Student: How does a nanobody grip a site made entirely of loops, where polar backbone, greasy side chains and scattered charges lie side by side? That is the problem on this bacterial endoribonuclease L-PSP.

The target sequence is: MLRVISTDKAPAAVGPYSQAIAAGGFLFVSGQIPLNPLTGELVTDFEGACRQSLENLFAVVAAGGSSLDNIVKVNIYVRDMGKFSILNEIYMTYFKEHKPARAVVEVSNLPKNAPVEMEAVAIIP

The starting nanobody is: QVQLVESGGALVQPGGSLRLSCAASGFTVRDYIMRWYRQAPGKEREWVATIFSKSGRTAYEDSVKGRFTISRDDARNTVYLQMNSLKPEDTAVYYCAKSGEGGDDPVVSMSWGQGTQVTVSS

Predicted complex (target, then binder):
């Protein structure tokens, strides 16, 4: 049984996808670019963009009935791997001691020319 | 065709009030996220307020919280911005914006009105 997750605390799904799908005790969260759901504007400075993408991700996770501590996988896409240490510093301020499985991949472009995009899988407790 | 027409902008004294209107046609305002932005001379356009389609929840830029209220009237297909305790720094052209459709860039694909001038001076 599939459950479609929707929240106004993260950017609306503006295409043929859902913000997240809950199925089989797992929550599958769509890629979160650093759109500010309040202003509708893309955050383009890399540090701020990482924060906004993470906050969007956590808002969707919470709407799905899960939490940061229940995230088991994070995939991160960046346009510039040279900024990896900045990404890690920001990431650690949110995850702290929680260490989900992770991949970071450099890509040639992202939706809306975003500097970063993040997706996740979480367990629904 | 989507159309947004702002009105209600005026010259007012500091401490005064105005109510801006954004009359919409070509779509139903309650089905979209609606926003107000403003642009002062020589400055970038900045976000002021949002009303969300699903919840009707509102959000405000910090400098206008407690002074400005965004609302909508579904029967008139109109969005409002009630502005109280106006300050000279609120002087700007105010724009109403409709969120984009699926697959659109929200910033680029937003539909905008032509704006209404608000001037706060003694």
């Amino acid at each position: 049984m599939l459950r479609v997750i929707s929240t106004d605390k993260a950017p609306a799904a503006v295409g043929p996808y859902s913000q997240a799908i809950a199925a089989g005790g797992f929550l599958f969260v769509s890629g979160q670019i650093p759109l500010n759901p309040l202003t509708g504007e893309l955050v383009t400075d890399f540090e701020g963009a990482c924060r906004q993408s993470l906050e969007n991700l956590f808002a969707v996770v919470a709407a799905g009935g899960s939490s940061l501590d229940n995230i088991v996988k994070v995939n991160i896409y960046v346009r510039d791997m040279g900024k990896f240490s900045i990404l890690n510093e920001i990431y650690m301020t949110y995850f702290k001691e929680h260490k989900p499985a992770r991949a970071v991949v450099e890509v040639s472009n992202l939706p809306k020319n975003a500097p970063v995009e993040m997706e996740a899988v979480a367990i629904i407790p | 065709q989507v159309q947004l027409v702002e009105s209600g902008g005026a010259l007012v004294q500091p401490g005064g009030s105005l109510r801006l209107s954004c009359a919409a046609s070509g779509f139903t305002v309650r089905d979209y996220i609606m926003r107000w932005y403003r642009q002062a001379p020589g400055k970038e356009r900045e976000w002021v307020a949002t009303i969300f389609s699903k919840s009707g929840r509102t959000a405000y830029e910090d400098s206008v919280k407690g002074r400005f209220t965004i609302s909508r009237d579904d029967a008139r297909n109109t969005v409002y911005l009630q502005m109280n305790s106006l300050k000279p720094e609120d002087t700007a052209v105010y724009y109403c914006a409709k969120s984009g459709e699926g697959g659109d860039d929200p910033v680029v694909s937003m539909s905008w009105g032509q704006g209404t001038q608000v001037t706060v001076s003694s």

Tutor: It has to replace the water it strips from polar groups while covering the greasy ones. Every structure and outcome here is a computed prediction, and no affinity is measured. Numbering runs sequentially along each chain, not by an antibody scheme, and all mutations are in the binder.

Student: The first step changes arginine 57 to tyrosine in CDR2 and aspartate 104 to threonine in CDR3. What happens?

Tutor: Arg57 forms a salt bridge with target Asp8, near the like charge of target Lys9, while Asp104 has no steady partner. The pair ranks far lower than the start, which remains the running best. No reliable binding arrangement emerges. Losing the salt bridge may matter, but neither mutation is isolated.

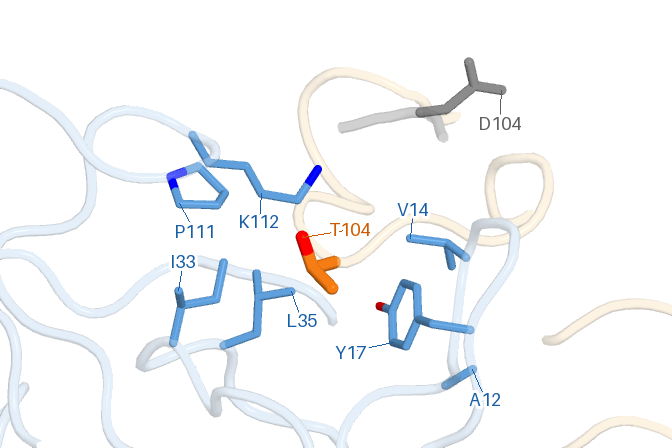
Aspartate 104 to threonine, overlaid on the earlier pose near target Val14 and Lys112, with the old side chain gray, the new one orange and target residues blue. Only one of the repeated predictions is pictured each time, with dashes for its possible hydrogen bonds; the description keeps to bonds found in a majority of the models.

Student: What about proline 106 to tyrosine, in CDR3?

Tutor: Pro106 makes no lasting contact. The mutation is predicted to be helpful and is carried forward. Tyr106 rests against target Pro111, so its larger ring probably reaches surface that proline cannot.

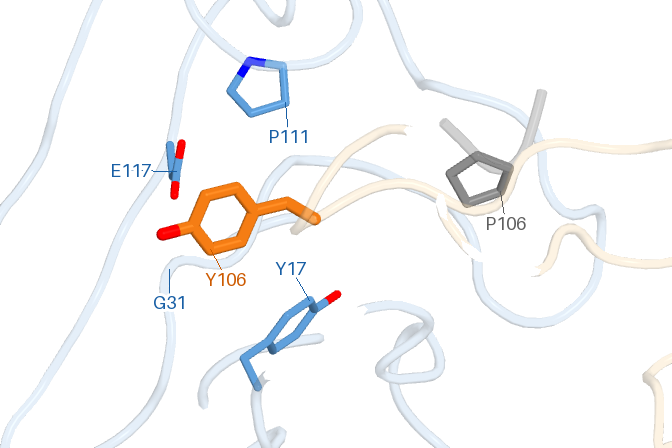
Proline 106 to tyrosine near target Tyr17 and Pro111, with the old binder overlaid on the new pose.

Student: And arginine 35 to valine, in CDR1?

Tutor: Arg35 hydrogen-bonds to the backbone of target Pro37 and Leu38 and lies against target Thr39. Predicted binding is far weaker, so arginine stays. The variant has no dependable placement, plausibly because valine's short side chain cannot donate hydrogen bonds.

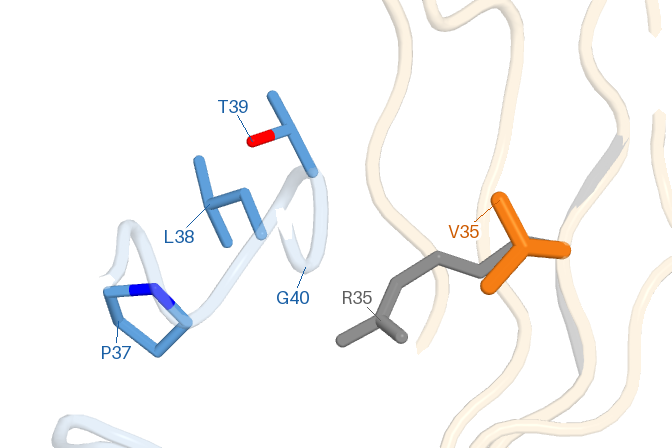
Arginine 35 to valine, overlaid on the earlier pose beside target Pro37 to Gly40.

Student: Suppose we change serine 55 to valine in CDR2 and valine 108 to glycine in CDR3?

Tutor: Ser55 grazes target Asp8, and Val108 sits against target Val14 and Leu35. This design ranks higher and becomes the running best. Neither new residue holds a steady contact, but the binder shifts. Its Asp104 meets target Val14 and forms a salt bridge with target Lys112, its Tyr106 gains target Leu35, and its Met110 leaves target Gly40. Glycine may let CDR3 resettle, though the credit belongs to the pair.

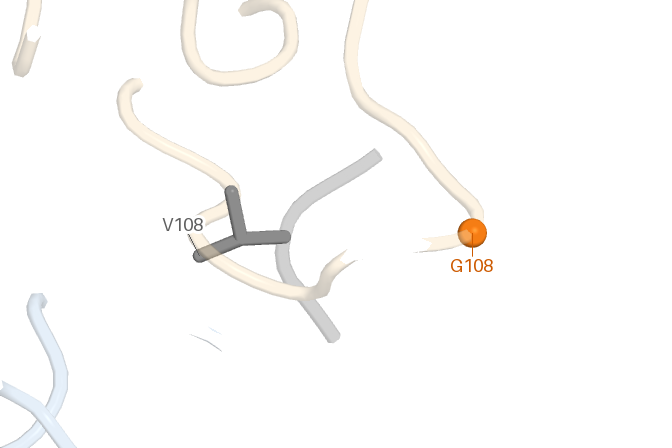
Valine 108 to glycine, with the old binder overlaid on the new pose and no target residue near enough to draw.

Student: How does tyrosine 106 to serine fare?

Tutor: Tyr106 now lies against target Leu35 and Lys112. Serine ranks far lower and is dropped. No convincing complex forms, which suggests that a small hydroxyl side chain cannot replace the ring's broad surface.

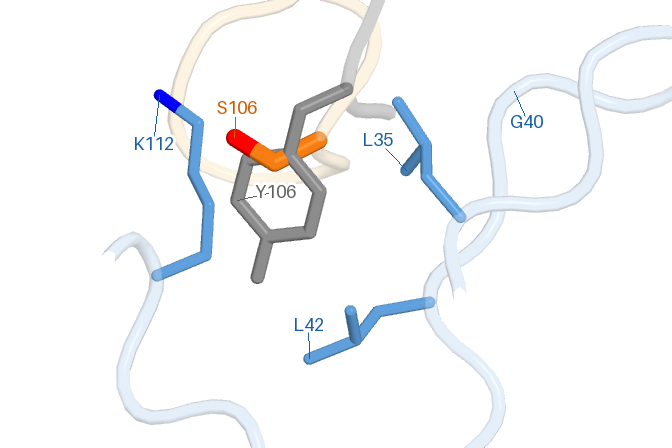
Tyrosine 106 to serine beside target Leu35, Leu42 and Lys112.

Student: What of threonine 50 to alanine in CDR2, with aspartate 105 to glutamate in CDR3?

Tutor: Thr50 hydrogen-bonds to the backbone of target Leu38, and Asp105 brushes target Leu35, Pro37 and Gly40. Predicted binding is weaker, and neither is kept. Glu105 reaches target Pro11 and Ala12, bonding to the latter's backbone, but Ala50 only skims target Leu38 and binder Asp104 loses its salt bridge. The losses seem to outweigh the gains.

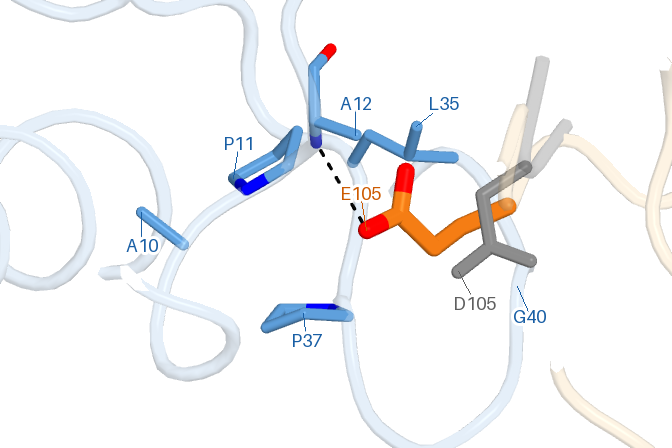
Aspartate 105 to glutamate near target Pro11, Ala12 and Leu35.

Student: What does arginine 35 to lysine do?

Tutor: Arg35 still holds the backbone of target Pro37 and Leu38. The swap is predicted to be very harmful and is discarded. With no trustworthy placement for the variant, positive charge alone appears insufficient.

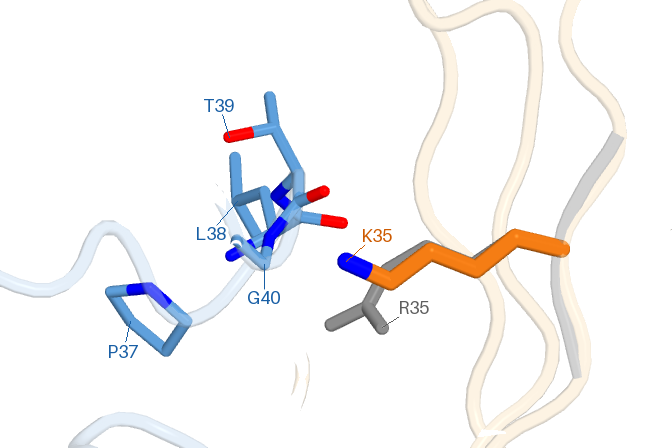
Arginine 35 to lysine, overlaid on the earlier pose beside target Pro37 to Gly40.

Student: And arginine 35 to glutamine?

Tutor: The same backbone bonds are at stake. Glutamine ranks far below the running best, with no clear binding mode. Its amide can donate hydrogen bonds, but probably lacks arginine's reach and geometry.

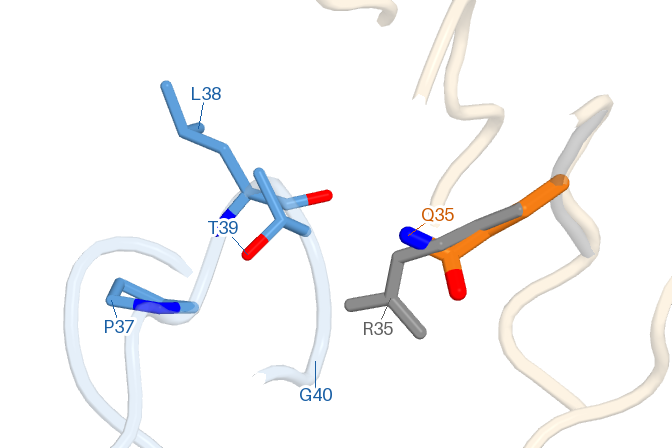
Arginine 35 to glutamine, overlaid on the earlier pose beside target Pro37 to Gly40.

Student: How about alanine 59 to arginine, in CDR2?

Tutor: Ala59 nestles against target Leu38. Predicted binding becomes far weaker, so alanine stays. The binder's position is uncertain, perhaps because a long, charged side chain cannot fit where a methyl group meets leucine.

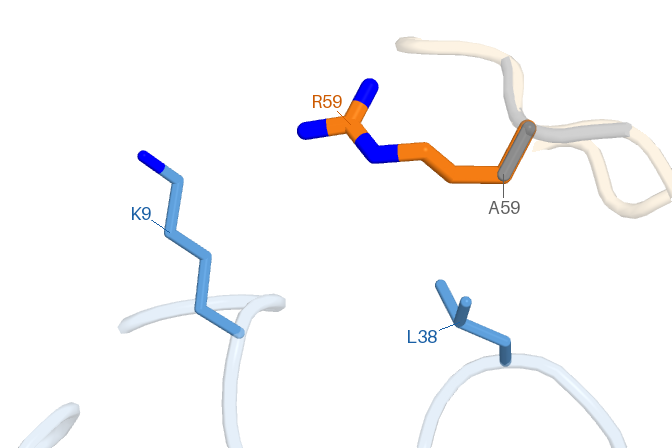
Alanine 59 to arginine beside target Lys9 and Leu38.

Student: The next step combines arginine 35 to lysine with serine 109 to aspartate, in CDR3. What follows?

Tutor: Arg35 bonds to target Pro37 and Leu38, while Ser109 lightly touches target Lys112. The combination ranks far lower and is set aside. No credible complex appears, so any attraction between the new aspartate and target Lys112 seems unable to offset the lysine mutation.

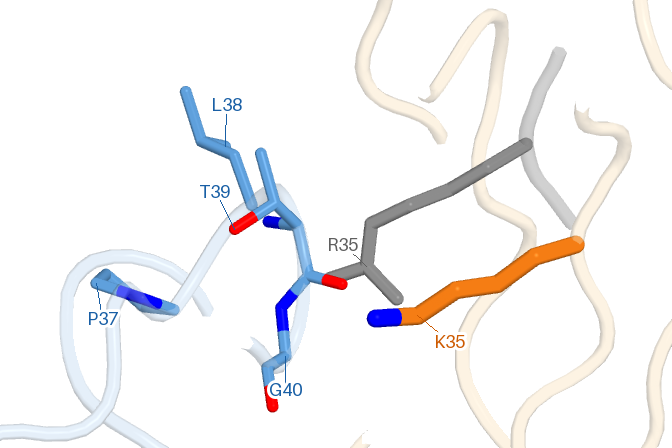
Arginine 35 to lysine beside target Pro37, Leu38 and Thr39.

Student: What about arginine 35 to glutamate?

Tutor: Again, arginine's partners are target Pro37, Leu38 and Thr39. Glutamate is predicted to be very harmful, and the running best stands. The variant finds no reliable seat, as expected if an acid faces backbone oxygens that need a donor.

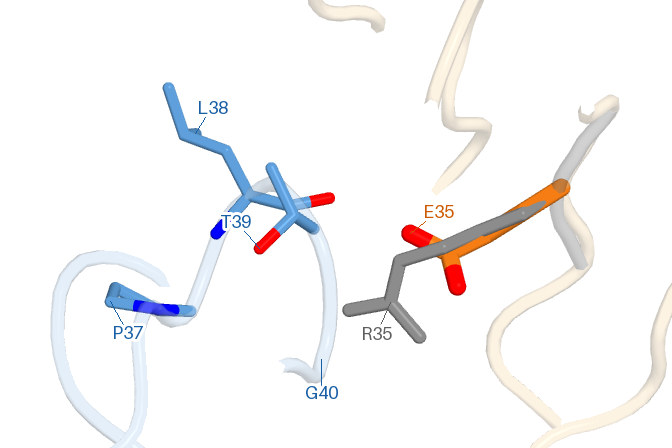
Arginine 35 to glutamate, overlaid on the earlier pose beside target Pro37 to Gly40.

Student: And isoleucine 33 to threonine, in CDR1?

Tutor: Ile33 has no steady contact with the target. The mutant ranks far higher and becomes the running best. Thr33 has no steady contact either, but binder Asp105 gains a hydrogen bond to the backbone of target Ala12, and binder Arg35 stops leaning on target Thr39. The effect may be indirect, through loop shape; the contacts do not fully explain its size.

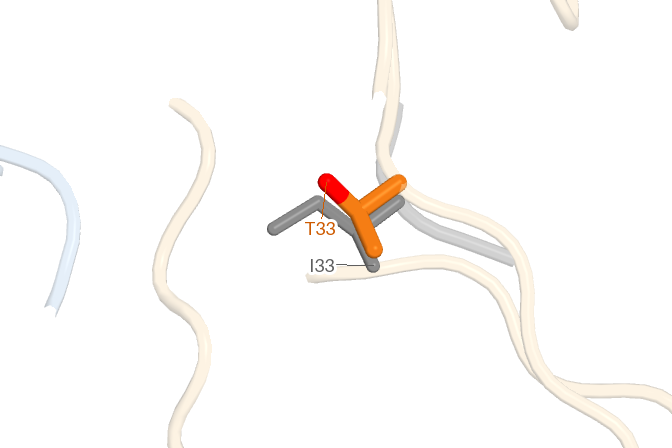
Isoleucine 33 to threonine, with no target residue near enough to draw.

Student: What comes of aspartate 105 to proline with tyrosine 106 to aspartate?

Tutor: Asp105 has that bond to target Ala12, and Tyr106 now covers target Leu35, Leu42 and Lys112. Predicted binding is far weaker, and both are dropped. The binder sits differently, with Pro105 against target Phe58, Leu68 and Tyr94, and Asp106 near the like charge of target Glu55. Together the mutations probably remove CDR3's hold on the loops.

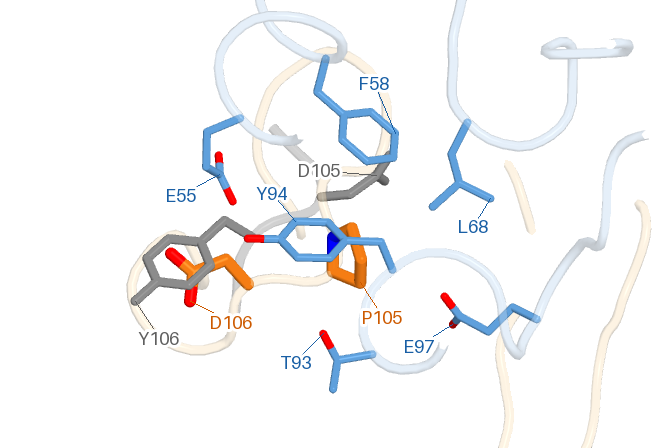
Aspartate 105 to proline and tyrosine 106 to aspartate near target Glu55, Phe58 and Tyr94, with the old binder overlaid on the new pose.

Student: How does valine 107 to isoleucine fare, in CDR3?

Tutor: Val107 makes a backbone-to-backbone hydrogen bond with target Gly40 and rests against target Gly40 and Glu41. The mutation is predicted to be harmless, ranking about the same, so valine stays. Ile107 repeats those contacts, presumably because a main-chain bond is indifferent to an extra side-chain carbon.

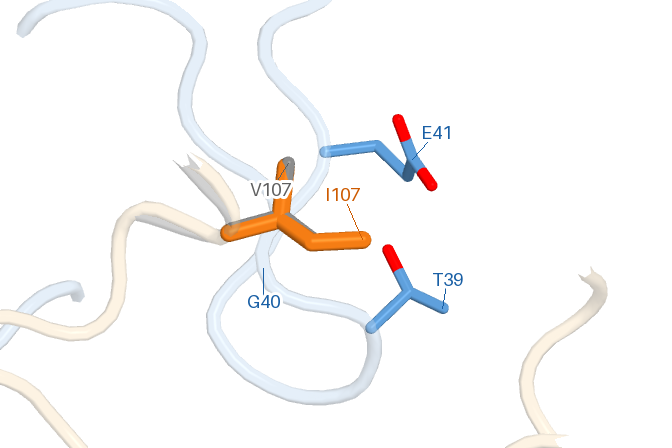
Valine 107 to isoleucine beside target Thr39, Gly40 and Glu41.

Student: And glycine 102 to tyrosine, in the same loop?

Tutor: Gly102 just grazes target Ala13 and Val14. Tyrosine ranks far lower and is not kept. It lies against target Val14 and Gly15, with a main-chain bond to Val14, but binder Ala59 loses target Leu38 and binder Tyr106 loses target Leu42. The added bulk may pry the binder from its other contacts.

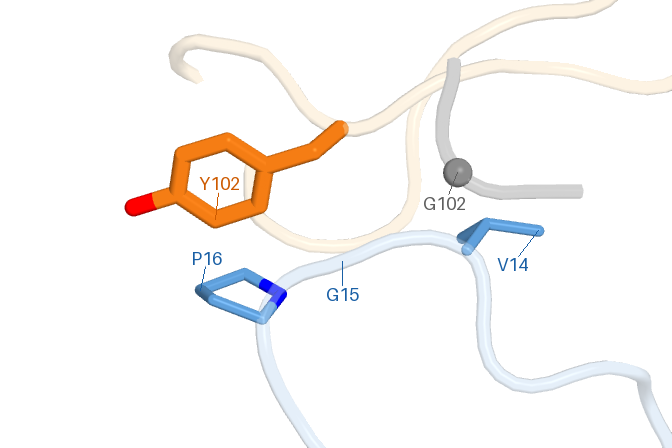
Glycine 102 to tyrosine near target Val14, Gly15 and Pro16, with the old binder overlaid on the new pose.

Student: What about phenylalanine 52 to lysine in CDR2, together with tyrosine 106 to aspartate?

Tutor: Phe52 covers target Asp8, Pro37 and Leu38, and Tyr106 covers target Leu35, Leu42 and Lys112. The pair is predicted to be very harmful, so both rings stay. No dependable complex results. Putting charges on largely nonpolar patches is the likely cost, though each mutation's share is unknown.

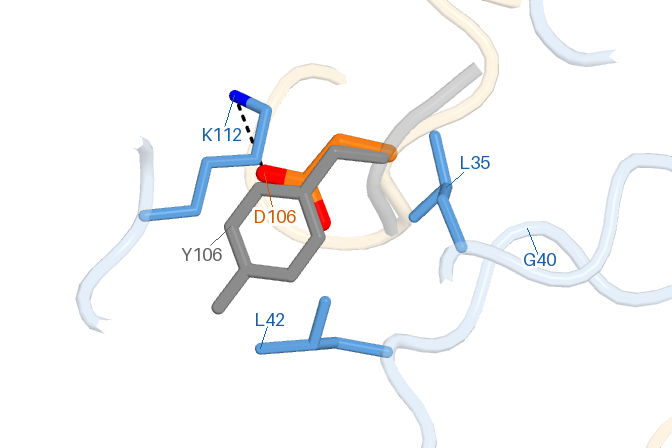
Tyrosine 106 to aspartate beside target Leu35, Leu42 and Lys112.

Student: What does tyrosine 106 to histidine give?

Tutor: Tyrosine has those same partners. Histidine ranks far lower, leaving the running best unchanged. It keeps target Leu35 and Lys112 but misses target Leu42, suggesting that a smaller, more polar ring covers this patch poorly.

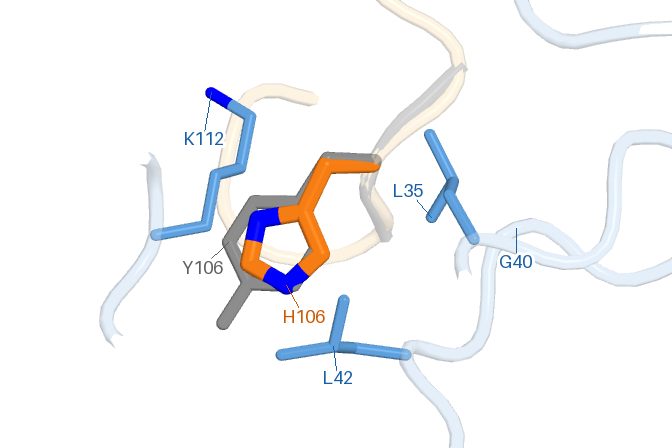
Tyrosine 106 to histidine beside target Leu35, Leu42 and Lys112.

Student: And arginine 35 to tyrosine with alanine 59 to tryptophan?

Tutor: Arg35 bonds to the backbone of target Pro37 and Leu38, and Ala59 touches that same leucine. Predicted binding is far weaker, and neither is adopted. The complex is poorly defined; lost hydrogen bonds and crowding could both contribute.

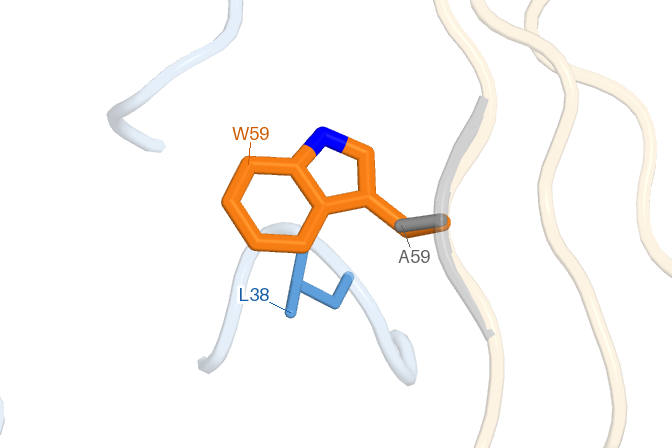
Alanine 59 to tryptophan, overlaid on the earlier pose beside target Leu38.

Student: Which design is best overall?

Tutor: The one carrying isoleucine 33 to threonine, serine 55 to valine, proline 106 to tyrosine and valine 108 to glycine. It ranks far higher than the start, and its interface is predicted with confidence.

Its sequence is: QVQLVESGGALVQPGGSLRLSCAASGFTVRDYTMRWYRQAPGKEREWVATIFSKVGRTAYEDSVKGRFTISRDDARNTVYLQMNSLKPEDTAVYYCAKSGEGGDDYVGSMSWGQGTQVTVSS

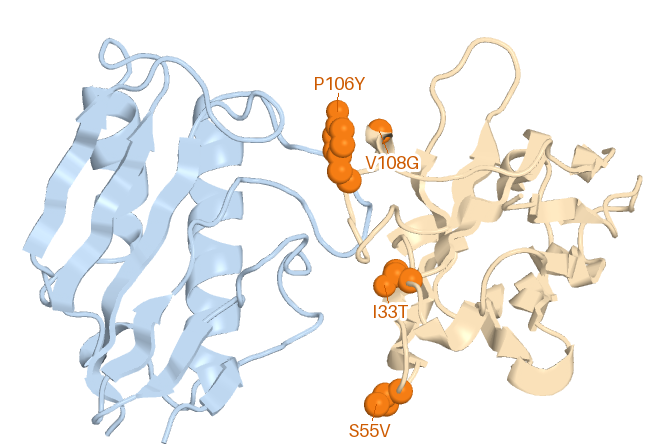
The whole final complex, with the target pale blue, the binder pale orange and side chains that differ from the start as orange spheres.

Student: So what does this target want from a binder?

Tutor: The predictions favor hydrogen bonds to the target's backbone from Pro37 to Gly40, supplied by binder Arg35, Tyr37, Trp47, Thr50 and the main chain of Val107. No replacement tried matches arginine at 35, whereas 107 accepts isoleucine.

They also favor nonpolar cover: binder Trp47, Phe52 and a small Ala59 around target Leu38, and Tyr106 across target Leu35, Leu42 and Lys112. Binder Arg57, Arg45 and Asp104 pair with target Asp8, Glu41 and Lys112 respectively, and binder Asp105 bonds to target Ala12, though none of these polar contacts is tested alone. Binder Thr33, and Val55 with Gly108, appear to help indirectly.

The predictions argue against giving up Arg35, putting smaller polar or charged residues at 106, and adding bulk at 59 or 102, even when that bulk makes new contacts.